The target, MxiK from Shigella sonnei: MIRMDGIYKKYLSIIFDPAFYINRNRLNLPSELLENGVIRSEINNLIINKYDLNCDIEPLSGVTAMFVANWNLLPAVAYFIGSQESRLINHSEMVISYYGGKISKQGEAAIRSGFWHLIAWKENISVGIYERINLLFNPIALEGNYTPVERNLSRLNEGMQYAKRHFTGIQTSCL

The starting design, a 63-residue minibinder: MTLEEETTRLIAEIAALEAAGKLSPRLAAAQRRLLESPPFQEIPPEDRRAILDLLRDFIRRQR

Predicted complex (target, then binder):
């Protein structure tokens, strides 16, 4: 059953409106252009065609819902998960990374490692959500060798809870 | 206008935008499939209206 709660509305927005959250290093547009409905619609068409994105709306699973609920925080979640010193993260760098700014090579490696932990869930989340995860990230931060990682729900939850605690009240201002 | 009439009108608008090249075929097909789906038809009217309003925001042009 579809329930029109905040999670489901956000799910539709993630699928149909990638211009809202695409990383500025993938498509750097002045914010006033995104406020123009005609231009925003054309930008969404461009993004969907450029990345060959699946737009079908699959039923909202438990794991897909976790990604949707924390969508704006996923770069911070990746940064946290990828930090090998666990809980010893540079909060200023996490904020800079969240807004798409330049960070240290160590921070980029953390984000890349955390990104692999997010996409390890490929078979458990809707195709449309899976395909859009990388749009949240600076493509340069994702360059590098991939080491396959196992899905870890406890680590995913911990990352999402940590990011939520540190960004509650200020998230969404940039996206 | 009834909710069913609003839904039908939006589906027609999506098709017109696609035909005009203003909405990608992939996006248009997915939105039509959502609006025509049995799960959508079975949800409460207030939630259906909220979805219609959201889709209008995604596709309509201010003129």
């Amino acid at each position: 059953m579809i329930r029109m709660d905040g999670i489901y509305k956000k799910y539709l927005s993630i699928i149909f409106d990638p211009a809202f959250y695409i990383n500025r290093n993938r498509l750097n547009l002045p914010s006033e252009l995104l406020e123009n409905g005609v231009i925003r619609s054309e930008i969404n068409n461009l993004i969907i065609n450029k990345y060959d994105l699946n737009c079908d709306i699959e039923p909202l699973s438990g794991v897909t819902a976790m990604f949707v609920a924390n969508w704006n925080l996923l770069p911070a979640v990746a940064y946290f998960i990828g930090s090998q010193e666990s809980r010893l993260i540079n909060h200023s760098e996490m904020v800079i990374s969240y807004y798409g700014g330049k960070i240290s090579k160590q921070g980029e490696a953390a984000i890349r490692s955390g990104f692999w932990h997010l996409i390890a869930w490929k078979e458990n989340i809707s195709v449309g959500i899976y395909e859009r995860i990388n749009l949240l990230f600076n493509p340069i931060a994702l360059e590098g060798n991939y080491t396959p990682v196992e899905r870890n729900l406890s680590r995913l939850n911990e990352g999402m809870q940590y990011a939520k605690r540190h960004f509650t009240g200020i998230q969404t201002s940039c996206l | 206008m009834t909710l069913e009439e609003e839904t039908t009108r939006l589906i027609a608008e999506i098709a017109a935008l696609e035909a005009a090249g203003k909405l990608s075929p992939r996006l248009a097909a997915a939105q039509r499939r959502l609006l025509e789906s049995p799960p959508f038809q079975e949800i409460p009217p207030e939630d259906r209206r909220a979805i219609l309003d959201l889709l209008r925001d995604f596709i309509r042009r201010q003129r």

The site on MxiK included helical residues from Tyr8 to Phe16 and from Gly37 to Asn49, along with loop residues Met1 to Met4, Asp17, and several between Asp52 and Ile57. All structures and binding changes here were computed, not measured in the lab. The starting design, which could not be placed reliably on the target, served as the current lead until a variant outranked it.

## Trial 1: R49A

With R49A, the binder ranked alongside the current lead in predicted binding. The replacement removed a positive charge from binder helix 4, but neither version had a dependable pose, and it was not kept.

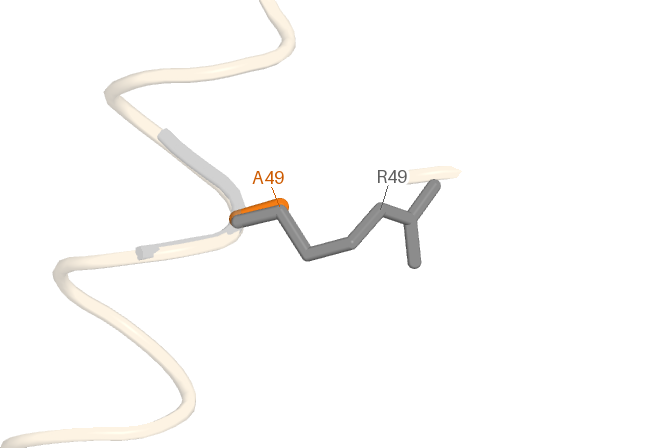
R49A, with the old side chain gray and the new one orange; target residues, blue in close-ups, are too distant to appear here. In every panel, a dashed line is a polar contact in that particular model; the text goes by what most predictions agree on, which may be fewer bonds.

## Trial 2: F40L and D47L

The predicted effect of F40L with D47L was unfavorable. Leucines replaced an aromatic ring in binder helix 3 and an acid in helix 4. With no trustworthy pose, neither could be singled out, and both were dropped.

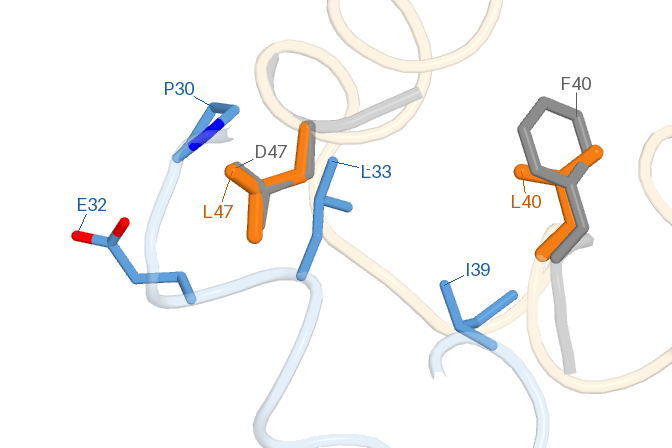
F40L and D47L near target Pro30, Glu32, Leu33 and Ile39, with the old binder laid onto the new pose.

## Trial 3: R61M

After R61M, computed affinity held. Exchanging a charge in binder helix 4 for a flexible, nonpolar side chain left the placement uncertain, so Arg61 stayed.

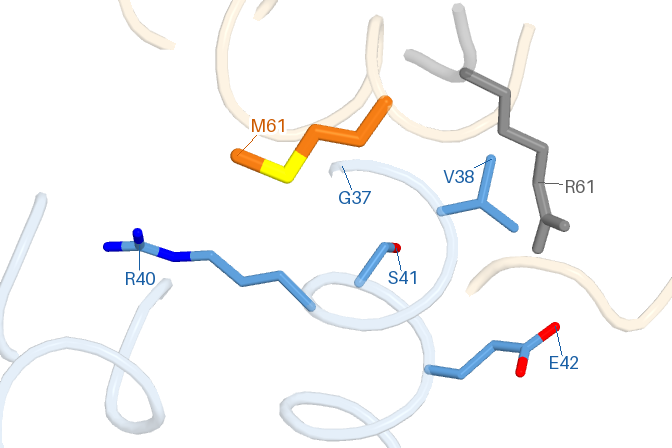
R61M beside target Gly37, Val38, Arg40, Ser41 and Glu42.

## Trial 4: L54D

L54D loosened the binder's predicted hold on the target. Aspartate is costly to bury and suits a helix less well than leucine, which may have mattered in binder helix 4, though there were no reliable contacts to check. The leucine remained.

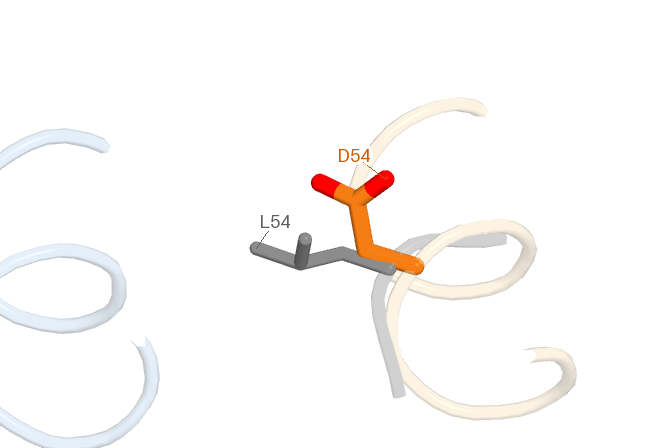
L54D, with the old binder laid onto the new pose and no target residue near enough to draw.

## Trial 5: S24M and I43A

The variant with S24M and I43A was predicted to bind far more strongly, and it became the current lead. The binder now adopted a well-defined pose in which both of these loop residues touched MxiK. Its Met24 lay against target Asn45, Ile48 and Asn49 and made a backbone hydrogen bond to Asn45, while its Ala43 met target Ile2.

Methionine may have added useful surface, or alanine may have let its loop settle closer. This trial alone could not separate the two.

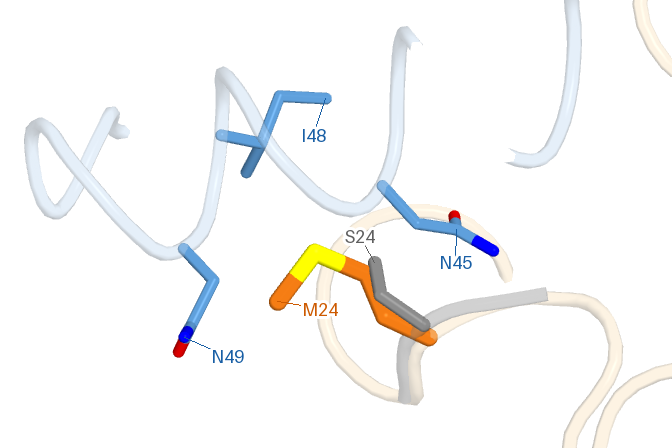
S24M with target Asn45, Ile48 and Asn49.

## Trial 6: L54A

With L54A applied, modelled binding was slightly enhanced. In helix 4, binder Leu54 had touched target Met4, Lys9 and Leu12, and alanine kept the latter two. The pose shifted: binder Arg26 reached target Ile48 and binder Asp47 reached target Tyr8, while backbone hydrogen bonds to target Asn45 disappeared. The small gain may have come from this reseating. Ala54 was carried forward.

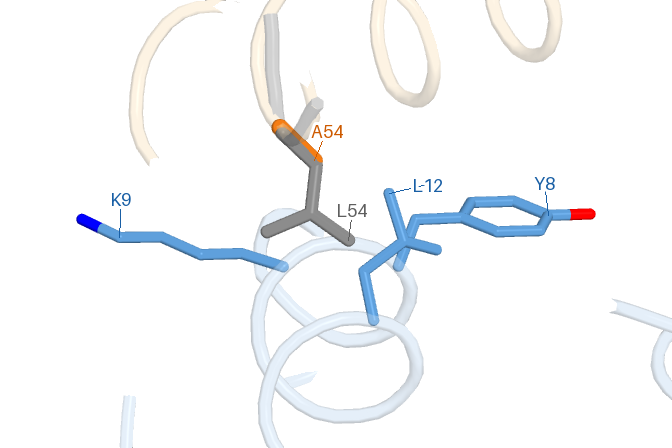
L54A near target Tyr8, Lys9 and Leu12, with the old binder laid onto the new pose.

## Trial 7: R61Y

With R61Y, the design ranked below the current lead in predicted binding. Binder Arg61 had formed a hydrogen bond with target Ser13 and a salt bridge with target Asp17, despite the like charge of target Arg40 nearby. Tyrosine leaned on target Gly37 and Val38 instead, which apparently did not make up for the polar contacts. It was set aside.

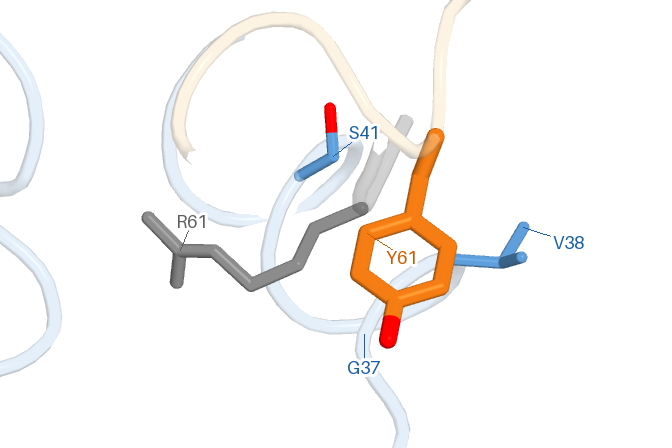
R61Y near target Gly37, Val38 and Ser41, with the old binder laid onto the new pose.

## Trial 8: A30V

The computed effect of A30V was strongly unfavorable. Binder Ala30, in helix 2, had rested against target Cys55, and with valine the complex lost its defined pose. The spot probably had little room for a branched side chain, and valine also favors helices less. Alanine stayed.

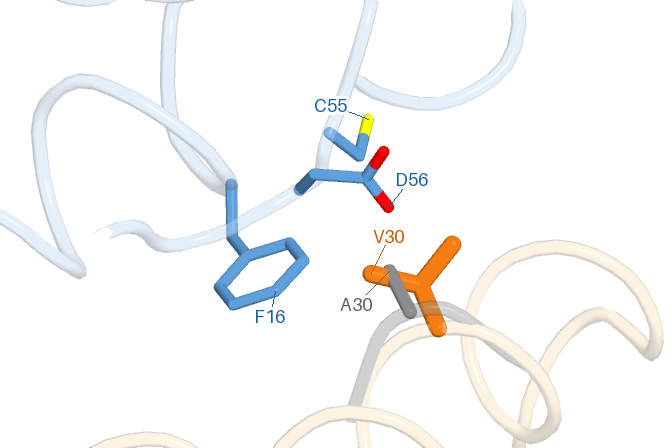
A30V with target Phe16, Cys55 and Asp56.

## Trial 9: R61L

As a result of R61L, predicted affinity decreased. Leucine only grazed target Asp17 and Gly37 and could reproduce neither of arginine's polar bonds. Like tyrosine, it suggested that this patch preferred the arginine, which was retained. Methionine had been neutral here, but in a binder without a settled interface to lose.

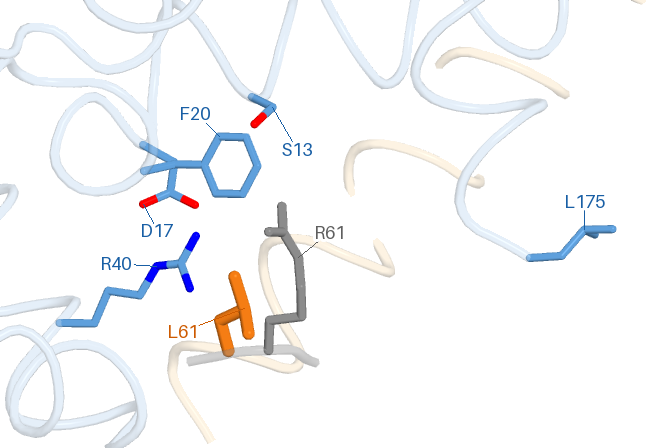
R61L among target Ser13, Asp17, Phe20, Arg40 and Leu175.

## Trial 10: M24S and Q31M

Together, M24S and Q31M made the modelled hold far looser. Binder Met24 had contacted target Asn45 and Ile48, and binder Gln31, in helix 2, had lain against target Phe16. The variant had no reliable placement, leaving either replacement a possible cause, and neither was kept.

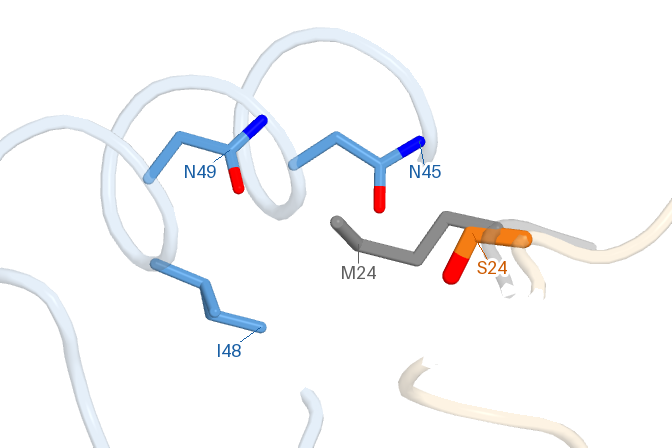
M24S, one of the paired replacements, with target Asn45, Ile48 and Asn49.

## Trial 11: M24S

The M24S variant was expected to bind about as strongly as the current lead, which stayed unchanged. Serine traded methionine's packing for a hydrogen bond to target Asn45, a natural partner for a hydroxyl group.

This pointed to Q31M, alone or in combination, as the problem in trial 10. It also hinted that I43A mattered more in trial 5, although the binder had since acquired Ala54.

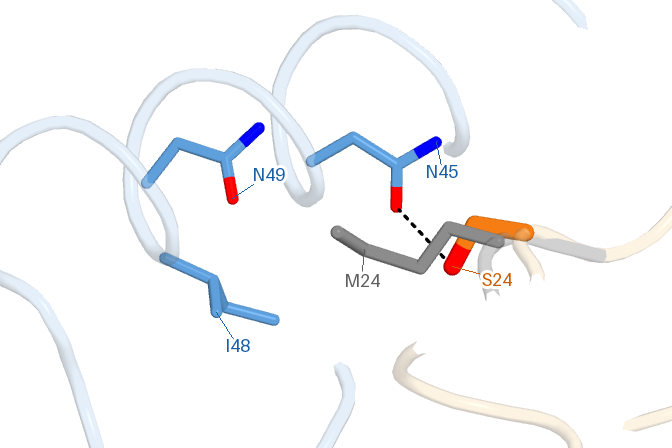
M24S alone, with target Asn45, Ile48 and Asn49.

## Trial 12: M24F

With M24F in place, predicted binding was maintained. The ring touched target Asn45 but lacked methionine's contact with target Ile48. Small polar, flexible and aromatic side chains had now fared alike, suggesting a permissive spot in the binder's loop. Methionine stayed.

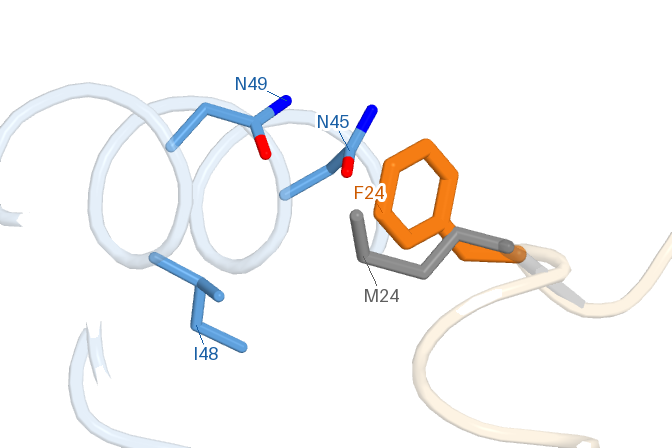
M24F with target Asn45, Ile48 and Asn49.

## Trial 13: Q62N

With Q62N, the binder ranked level with the current lead in computed binding. Its Gln62, at the end of helix 4, had only brushed target Gly37, Val38 and Ser41, and the shorter amide made similarly glancing contacts. Little seemed to depend on the length here, and the replacement was not adopted.

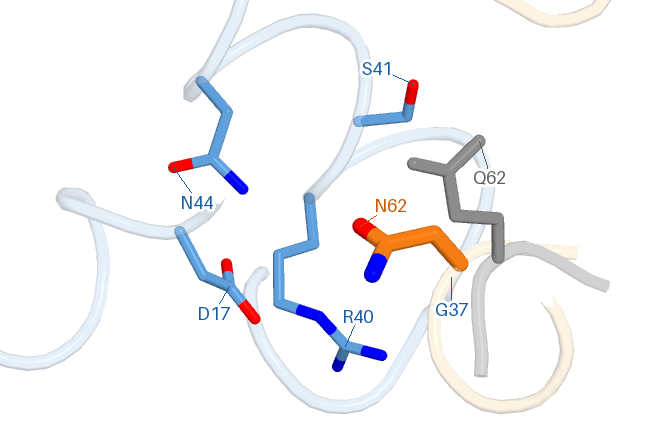
Q62N near target Asp17, Gly37, Arg40, Ser41 and Asn44.

## Trial 14: Q31Y and L34V

The prediction for Q31Y with L34V was strongly unfavorable. In helix 2, binder Gln31 had met target Phe16 and binder Leu34 had met target Ile57, but the variant could not be positioned with confidence. Tyrosine may have crowded the interface, or valine may have fallen short of its partner. Neither was tested alone, and both were dropped.

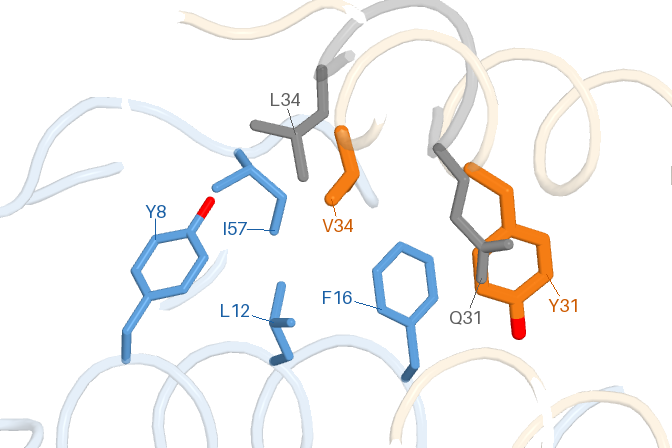
Q31Y and L34V with target Tyr8, Leu12, Phe16 and Ile57.

## Trial 15: L27I and F58A

After L27I and F58A, modelled affinity held. In binder helix 2, isoleucine preserved leucine's contacts with target Phe16 and Ile48 but not Cys55. In helix 4, alanine gave up the ring's contact with target Phe16.

Binder Arg61 also lost its salt bridge to target Asp17, so that bond alone seemed dispensable. New contacts between binder Arg26 and target Asp52 may have offset these losses. The current lead was unchanged.

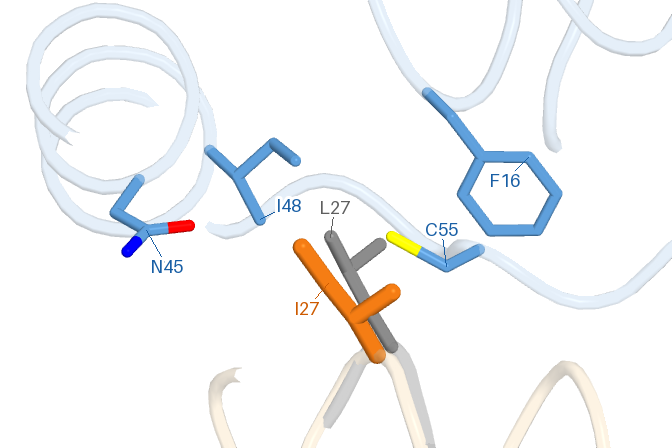
L27I with target Phe16, Asn45, Ile48 and Cys55.

## Trial 16: L34F

L34F left the binder with a far looser predicted hold. Phenylalanine touched target Ile57 just as leucine had, so the local contact did not explain the drop. Elsewhere, binder Arg26 parted from target Cys55, and binder Arg61 approached the like charge of target Lys9. The larger ring may have disturbed the overall fit, and leucine was retained.

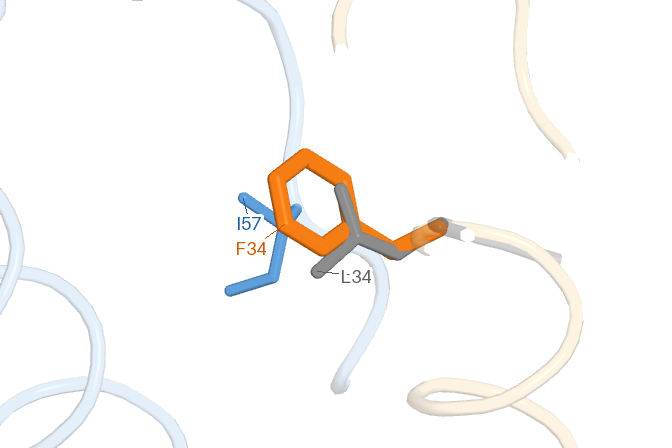
L34F beside target Ile57.

## Trial 17: R26A

The R26A variant was predicted to bind far less strongly. From helix 2, binder Arg26 had pressed against target Ile48 and Cys55, formed a salt bridge with target Asp52, and hydrogen-bonded to the backbone of target Leu53. Alanine made no lasting contact. Arginine's long nonpolar stem and charged tip probably suited this mix of greasy and acidic groups, and it stayed.

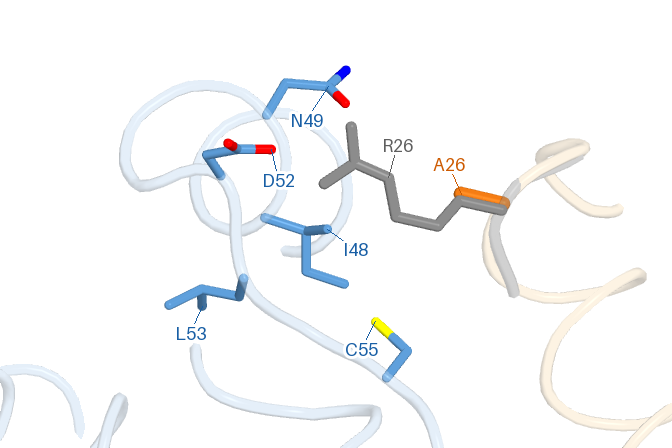
R26A with target Ile48, Asn49, Asp52, Leu53 and Cys55.

## Trial 18: A54F

With A54F applied, computed binding was enhanced, and the replacement was kept. Phenylalanine retained alanine's contacts with target Lys9 and Leu12 and extended to target Met4. Binder Pro39 and Ala43 also settled against target Ile2, and binder Pro44 against target Met1.

Size alone could not explain this, since leucine had reached the same partners yet ranked slightly below alanine. The flat ring may have fitted this surface better, at least in the shifted pose.

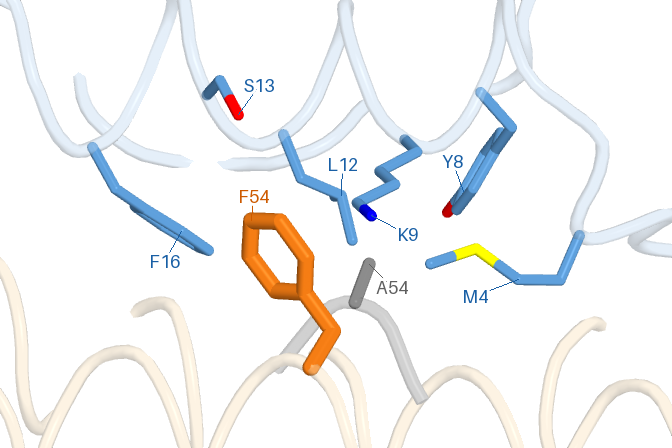
A54F with target Met4, Tyr8, Lys9, Leu12, Ser13 and Phe16.

## What MxiK wanted from a binder

The best design carried S24M, I43A and, by way of alanine, L54F. It ranked far above the start in predicted binding and had a confidently modelled interface.

Its sequence: MTLEEETTRLIAEIAALEAAGKLMPRLAAAQRRLLESPPFQEAPPEDRRAILDFLRDFIRRQR

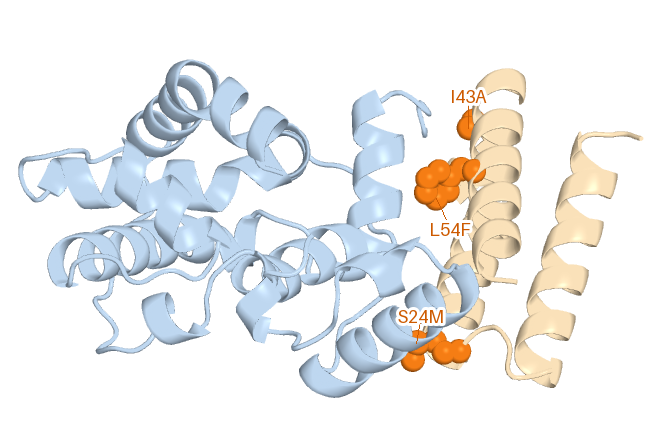
The whole final complex, with the target pale blue, the binder pale orange and side chains that differ from the start as orange spheres.

The predictions favored a closely fitted binder helix 2: arginine at 26 for target Asp52 and its neighbors, a small alanine at 30 against target Cys55, and leucine at 34 against target Ile57. Glutamine at 31, against target Phe16, also appeared preferred, though it was only ever changed alongside another residue.

On helix 4, they favored phenylalanine at 54 against target Met4, Lys9 and Leu12. Arginine at 61 outranked tyrosine and leucine, although it was not among the final design's contacts. Binder Asp47 ended up in a salt bridge with target Arg3, and a small residue at binder position 43 probably helped near target Ile2.

Binder positions 24 and 62 tolerated the replacements tried, as did 27 and 58 when changed together. The predictions argued most strongly against trimming binder Arg26, adding bulk at 30 or 34, and the pairs that replaced Gln31. On the unsettled starting design, they also disfavored aspartate at 54 and the paired leucines at 40 and 47.